The target, oxidized purine nucleoside triphosphate hydrolase, poses a mixed chemical problem. Its site combines a strand edge, whose backbone offers hydrogen bonds, with helices and loops where nonpolar side chains lie among polar and charged ones. A binder has to fit both surfaces at once.

Target sequence: MRDTSLVYPVDSRGRVLLGRKKRGMGFGKWNGFGGKIEKGETMRQCAVRELREECGLIARTQDLELAAELYFQNTEDPEWSHAGIVYLVRIWSGAPAVSDEMEPRWFSPDALPFDRMWQADCQWLPLILKGKKIRGVIHFAEDGDTVTGYEFSEMK

Starting minibinder, 66 residues: NDDDGFIIRYLIDKKGVTLTLETPSRKRVYRYPPIYNSLPNAALVKHFLSKIFKFLDDNDNDDDDQ

Computed backbone of the complex, before any changes:
């Protein structure tokens, strides 16, 4: 499976921009902005491309801050396994815009919409918003959908 | 380096959720029954985060006094 990017814009007040998925997998859930890497691009290029497509923000690759490296593992299907690279960004042009895929909104780190987020994200997103840089492994059952565990460690 | 590093581990199975918090000098383990595996649950998330942040903020006082 292809590796993915994920970007969380953070404003000068410390709020984080999340998008509510309007269609498809994860409908109704809040997440960062990102997607699968395409041929010929770096992960940072993927991240800035997806950010613009999904919420209209334009950022430079050098302004992305690596915040997490997540590894999605399926012991029964090793070829399913892939990485998700998570960035924060504090510098961009444009303003958040609703797209067909996402409805963006600002959240305080103290009021994240945990009931409408993926369960593992609820645990690692607050860590990176507090300035931790982490490496994570998320373990999936054979079905590729059921989370059986995860581990986060500090990365320097 | 990693002397002050941390590991946060979740195991999710039919017996429930096991949360393990670890540094080189300290370890704490919390166990939760299976009903918490399936609930969409901001209160449970906040509970886990409070345990995590308390653990990360501690200076090993409790462990060092033993």

All structures and binding effects here are predicted by a model, and none has been measured. Each variant is made from, and compared with, the current lead, initially the starting design. Residues belong to the binder unless marked as the target's.

## F53D

Problem: In helix 2, F53 rests against target P126, L127 and K130. What does F53D do?

Solution: The predicted effect is neutral. D53 forms a salt bridge with target K130, which may offset the lost nonpolar contact.

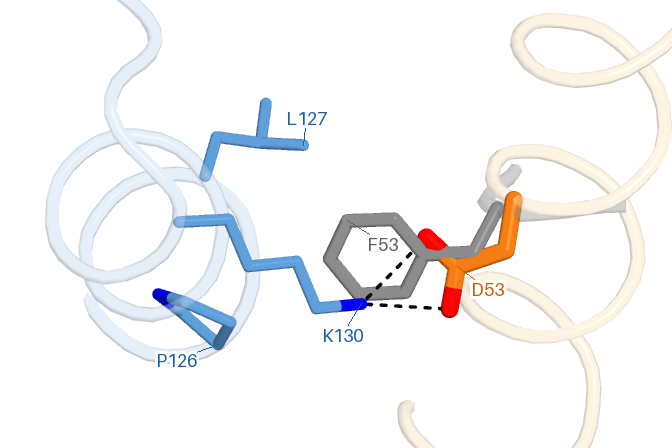
F53D is shown with the old side chain gray, the new one orange, and target P126, L127 and K130 blue. Each close-up shows one of several predicted models, with close polar atoms joined by dashes; a bond that most other predictions lack is treated as absent in the text.

## A42G+F53L

Problem: The backbone of A42, in helix 2, hydrogen-bonds to target D115, while F53 covers target P126, L127 and K130. How does A42G+F53L fare?

Solution: Predicted binding is about the same. Glycine keeps the bond, and leucine reaches only target K130. New N41 hydrogen bonds to target F114 and M117 may compensate.

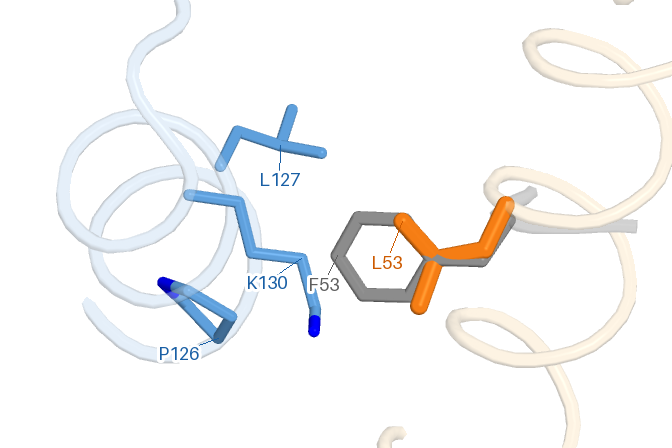
F53L appears beside target P126, L127 and K130.

## I7W

Problem: I7, in strand 1, touches target E151. Does I7W matter?

Solution: Little change is predicted. Tryptophan meets target S153 instead and R9 loses its salt bridge, perhaps an even trade.

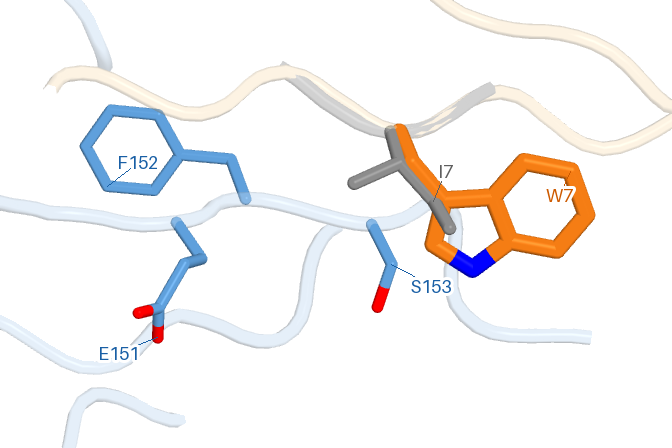
I7W is drawn with target E151, F152 and S153.

## I8Y

Problem: I8, in strand 1, contacts target L127 and pairs with the backbone of target F152. What follows from I8Y?

Solution: It is predicted to impair binding. Tyrosine keeps the pairing and hydrogen-bonds to target Q123 but leaves target L127, while F6 loses contacts. The larger, more polar side chain probably fits poorly.

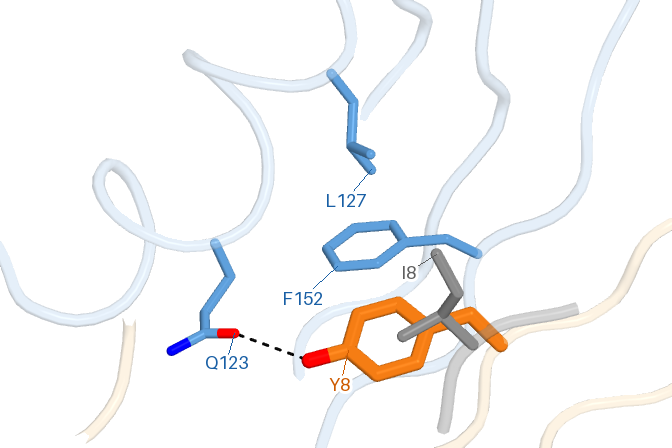
I8Y sits among target Q123, L127 and F152.

## N41W+V45T

Problem: In helix 2, the N41 backbone hydrogen-bonds to target D115, and V45 touches target F114 and C122. What about N41W+V45T?

Solution: This variant is expected to be a stronger binder and becomes the current lead. W41 lies against target Q119, Q123 and Y150, while T45 retains valine's contacts and hydrogen-bonds to target Q123. The broad ring, the added hydroxyl or both could be responsible.

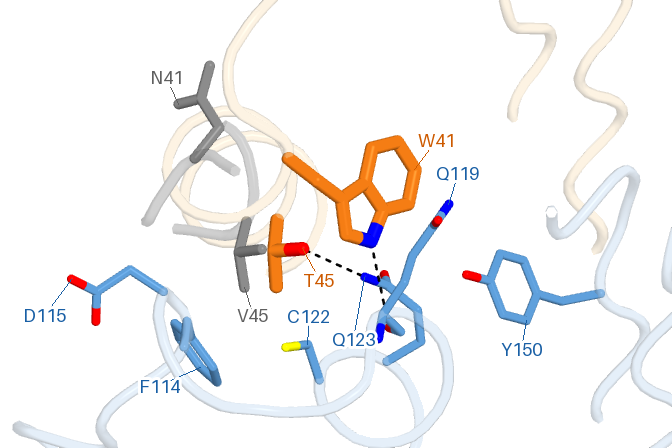
N41W+V45T is shown with target F114, D115, Q119, C122, Q123 and Y150.

## D2T

Problem: Loop residue D2 has no lasting partner on the target. What does D2T change?

Solution: Predicted binding holds level, probably because threonine also stays unengaged.

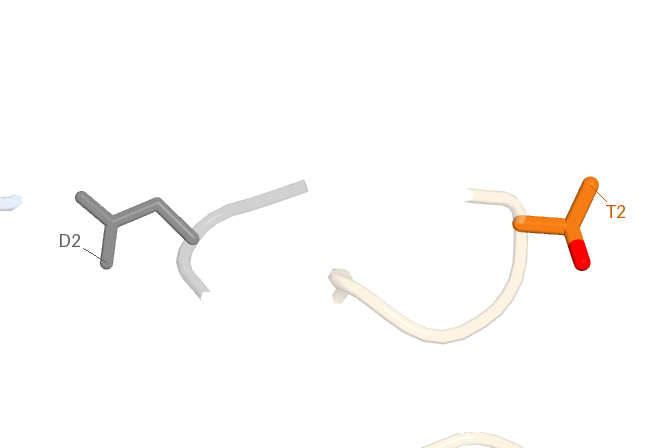
D2T is shown with no target residue nearby.

## G5N+F53M

Problem: The backbone of loop residue G5 hydrogen-bonds to target E154, and F53 meets target P126, L127 and K130. How does G5N+F53M compare?

Solution: The predicted effect is negative. N5 keeps the bond, but M53 misses target P126 and I8 leaves target L127. Since position 53 tolerates other replacements, losing glycine's flexibility may matter, though neither substitution is tested alone.

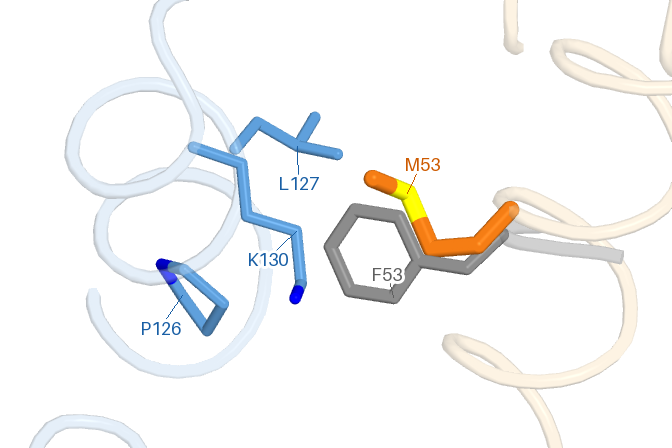
F53M appears with target P126, L127 and K130.

## W41A+L49V

Problem: W41 contacts target Q119, Q123 and Y150, and L49, also in helix 2, contacts target F114 and P126. What happens with W41A+L49V?

Solution: By the model, it is far less likely to bind, and the current lead stands. A41 has no stable partner, V49 reaches only target P126, and T45 loses its hydrogen bond. Shrinking both side chains probably leaves the helix poorly seated.

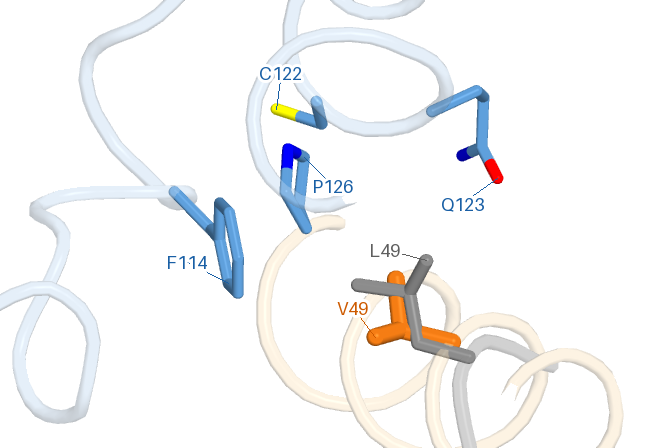
L49V is drawn with target F114, C122, Q123 and P126.

## G5S+A42S

Problem: G5 hydrogen-bonds to target E154, and A42 now touches target F114 and D115. What does G5S+A42S do?

Solution: The predicted effect is neutral. S5 only grazes target E154 and K156, suggesting that the bond is dispensable, while S42 preserves alanine's contacts.

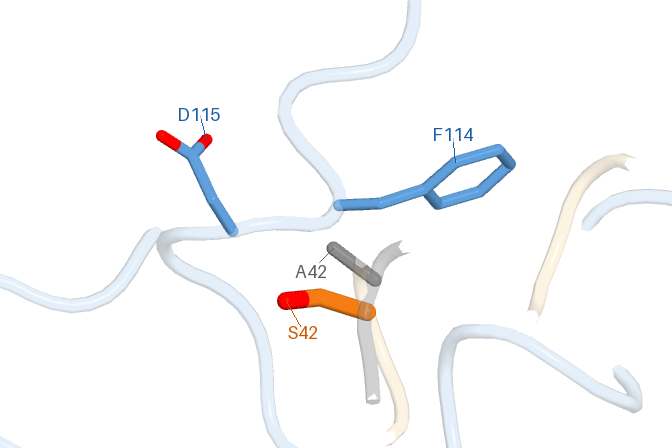
A42S lies beside target F114 and D115.

## D2N

Problem: D2 makes no persistent contact from its loop. Does removing its charge with D2N matter?

Solution: No real change in binding is expected. Asparagine likewise finds no partner, which likely explains the result.

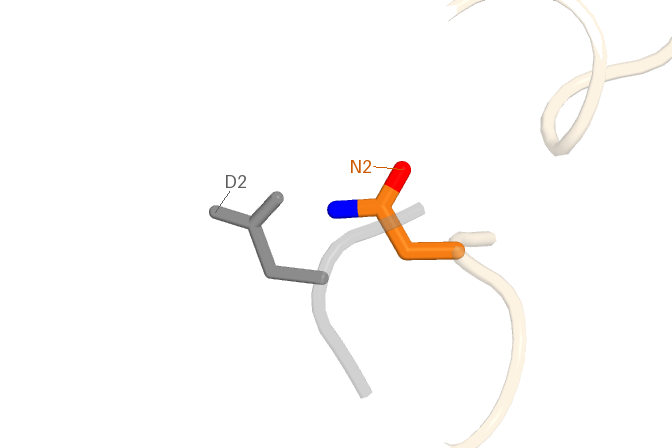
D2N appears with no target residue close enough to draw.

## R9Y+I52L

Problem: R9, in strand 1, forms a salt bridge with target E151, and I52, in helix 2, brushes target L127. How does R9Y+I52L fare?

Solution: A weaker binder is expected. Y9 touches target E151 without charge pairing, and target L127 gains L52 but loses I8. Either change may contribute, although I7W loses the same bridge without a predicted cost.

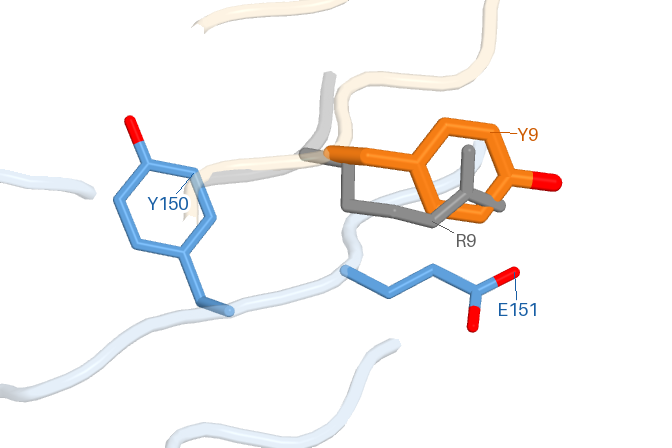
R9Y is shown with target Y150 and E151.

## K46R

Problem: K46, in helix 2, leans on target F114. What does K46R bring?

Solution: Predicted binding stays similar. Arginine, also long and positive, keeps the contact and apparently serves equally well.

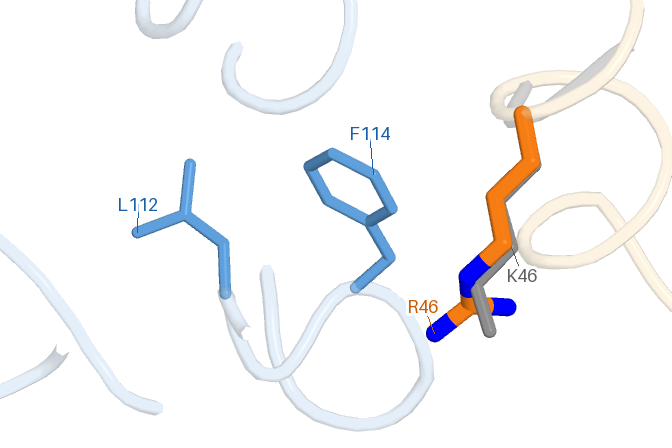
K46R appears near target L112 and F114.

## Y10I+I12S

Problem: In strand 1, Y10 touches and hydrogen-bonds to target Q123 and Y150, while I12 meets target V147, T148 and Y150. What follows from Y10I+I12S?

Solution: The predicted effect is neutral. I10 lacks the hydrogen bond to target Q123, and S12 touches only target T148. Both keep their backbone pairing, which may be what counts here.

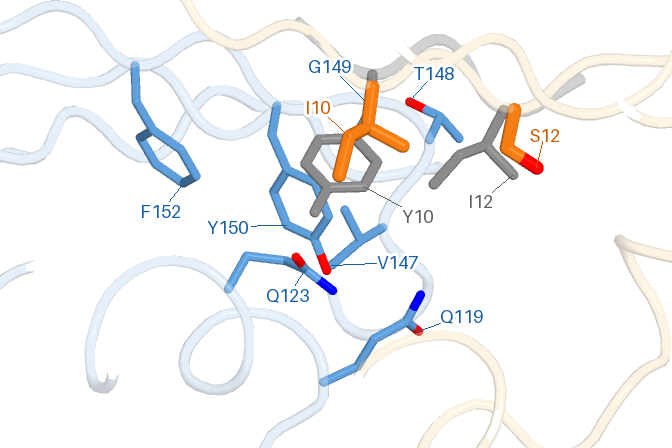
Y10I+I12S is drawn with target residues including Q123, V147, T148 and Y150.

## I8R+L56W

Problem: I8 contacts target L127 and F152, while L56, in helix 2, skims target L127 and K132. What does I8R+L56W do?

Solution: The pair is predicted to impair binding. W56 settles against target L127 and K132, but R8 shifts to target E151, and both R8 and F6 lack the former backbone pairing. A charge in this nonpolar spot plausibly unsettles the strand, though W56 could contribute.

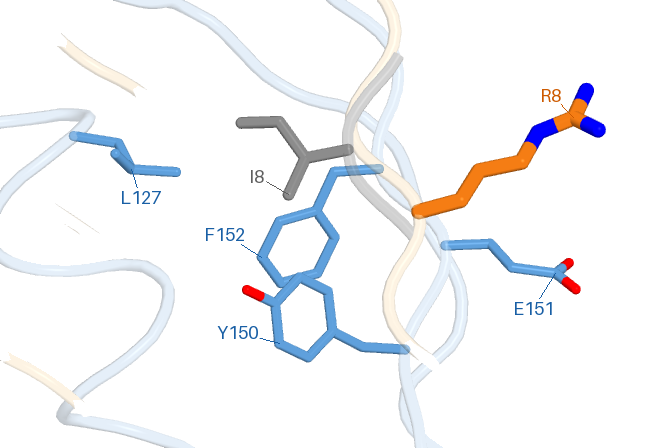
I8R sits with target L127, Y150, E151 and F152.

## A42L

Problem: A42 lies against target F114 and D115. How does A42L compare?

Solution: It is predicted to improve binding and joins the current lead. Leucine keeps both partners, W41 gains target C122, and T45 rests against target Q123, while some strand contacts shift or lapse. The added bulk may seat the helix more snugly.

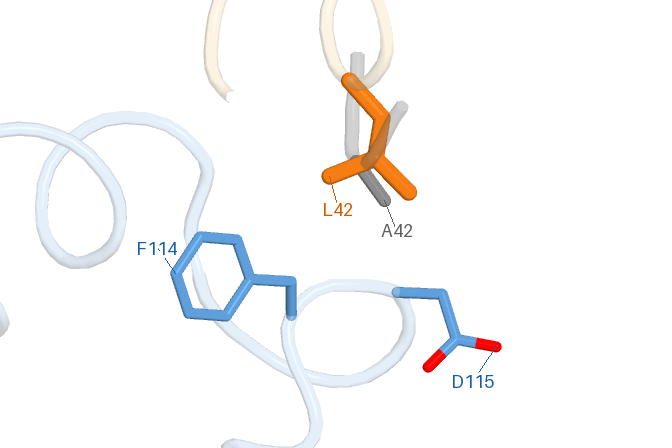
A42L is shown beside target F114 and D115.

## Y10M+F48L

Problem: Y10 now touches target G149 and Y150, while F48, in helix 2, has no regular partner. What comes of Y10M+F48L?

Solution: The predicted effect is positive, making this the current lead. M10 keeps tyrosine's contacts and backbone pairing, and L48 remains unengaged. I12 regains side-chain contact with target T148 while I8 leaves target Y150. These contacts do not clearly explain the gain.

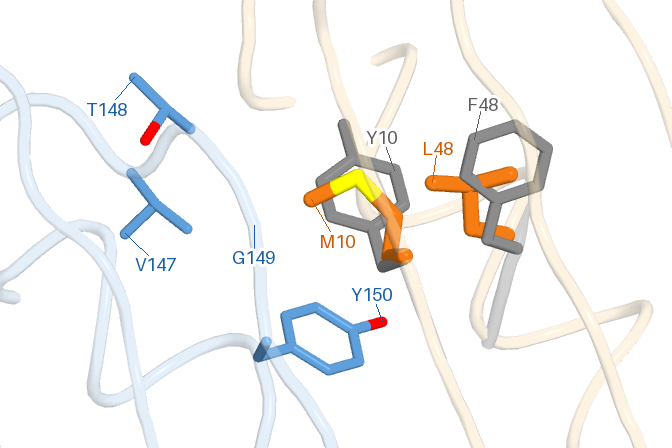
Y10M+F48L appears with target V147, T148, G149 and Y150.

## I12A+L42A

Problem: I12 pairs with target T148, and L42 touches target F114 and D115. What does I12A+L42A change?

Solution: By the model, it is about as likely to bind. Both alanines keep those partners, and W41 gains contacts, including a hydrogen bond to target Q119. Leucine's earlier advantage may therefore depend on context.

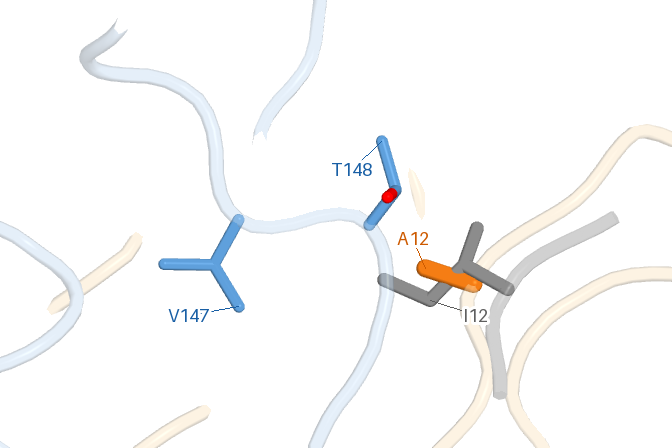
I12A is drawn beside target V147 and T148.

## I7F+L42S

Problem: I7 meets target E151, and L42 meets target F114 and D115. How does I7F+L42S fare?

Solution: Similar binding is expected. F7 retains target E151, and S42 hydrogen-bonds to target D115, perhaps balancing lost contacts at I8, R9 and M10.

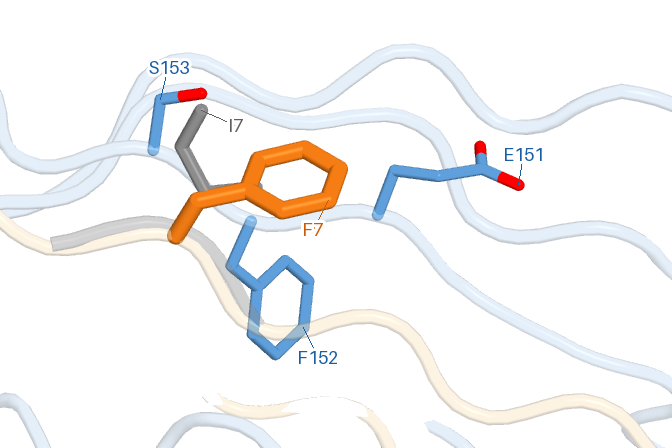
I7F appears with target E151, F152 and S153.

## D58G

Problem: Loop residue D58 has no consistent target partner. What does D58G do?

Solution: The predicted effect is neutral, although L56 loses target K132. Glycine is also unengaged, so this position probably lies outside the interface.

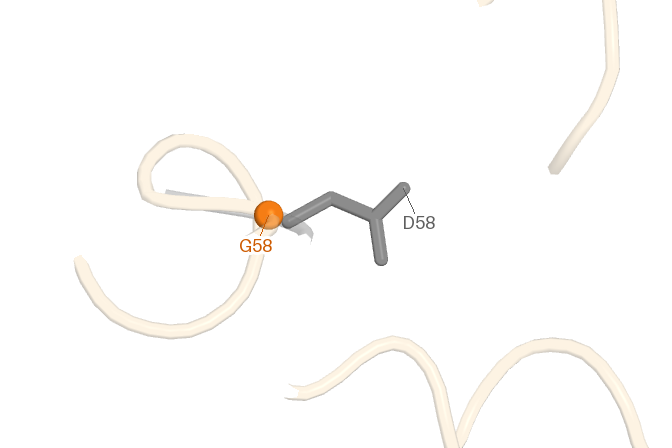
D58G is shown without any nearby target residue.

## What the target favors

The best design carries Y10M+N41W+A42L+V45T+F48L and is expected to be a far stronger binder than the start, with a confidently modelled interface.

Final sequence: NDDDGFIIRMLIDKKGVTLTLETPSRKRVYRYPPIYNSLPWLALTKHLLSKIFKFLDDNDNDDDDQ

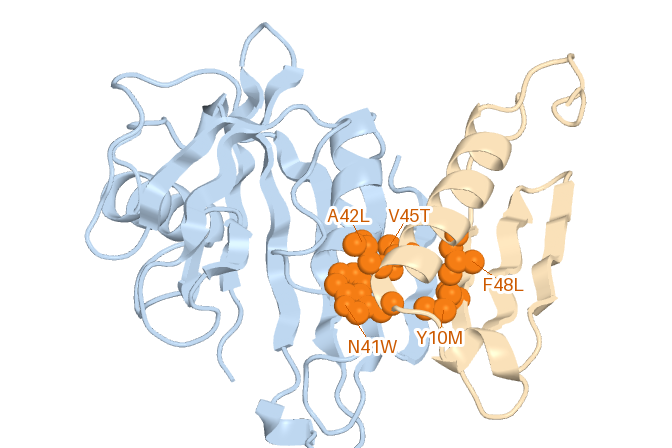
The final complex shows the target in pale blue and the binder in pale orange, with substituted side chains as orange spheres.

The predictions favor a binder whose backbone at positions 6, 8, 10 and 12 pairs with target E154, F152, Y150 and T148. Position 8 suits nonpolar isoleucine facing target L127. Methionine at 10 is favored together with leucine at 48, while positions 7 and 12 accept varied side chains.

On helix 2, the predictions favor a large aromatic at 41 near target Q119 and C122, combined with threonine at 45 to hydrogen-bond to target Q123. Leucines at 42 and 49 cover target F114, though 42 also tolerates small residues. Position 53 accepts phenylalanine, leucine or aspartate beside target K130.

The model disfavors tyrosine at 8, the combinations I8R+L56W, R9Y+I52L and G5N+F53M, and above all shrinking positions 41 and 49 together.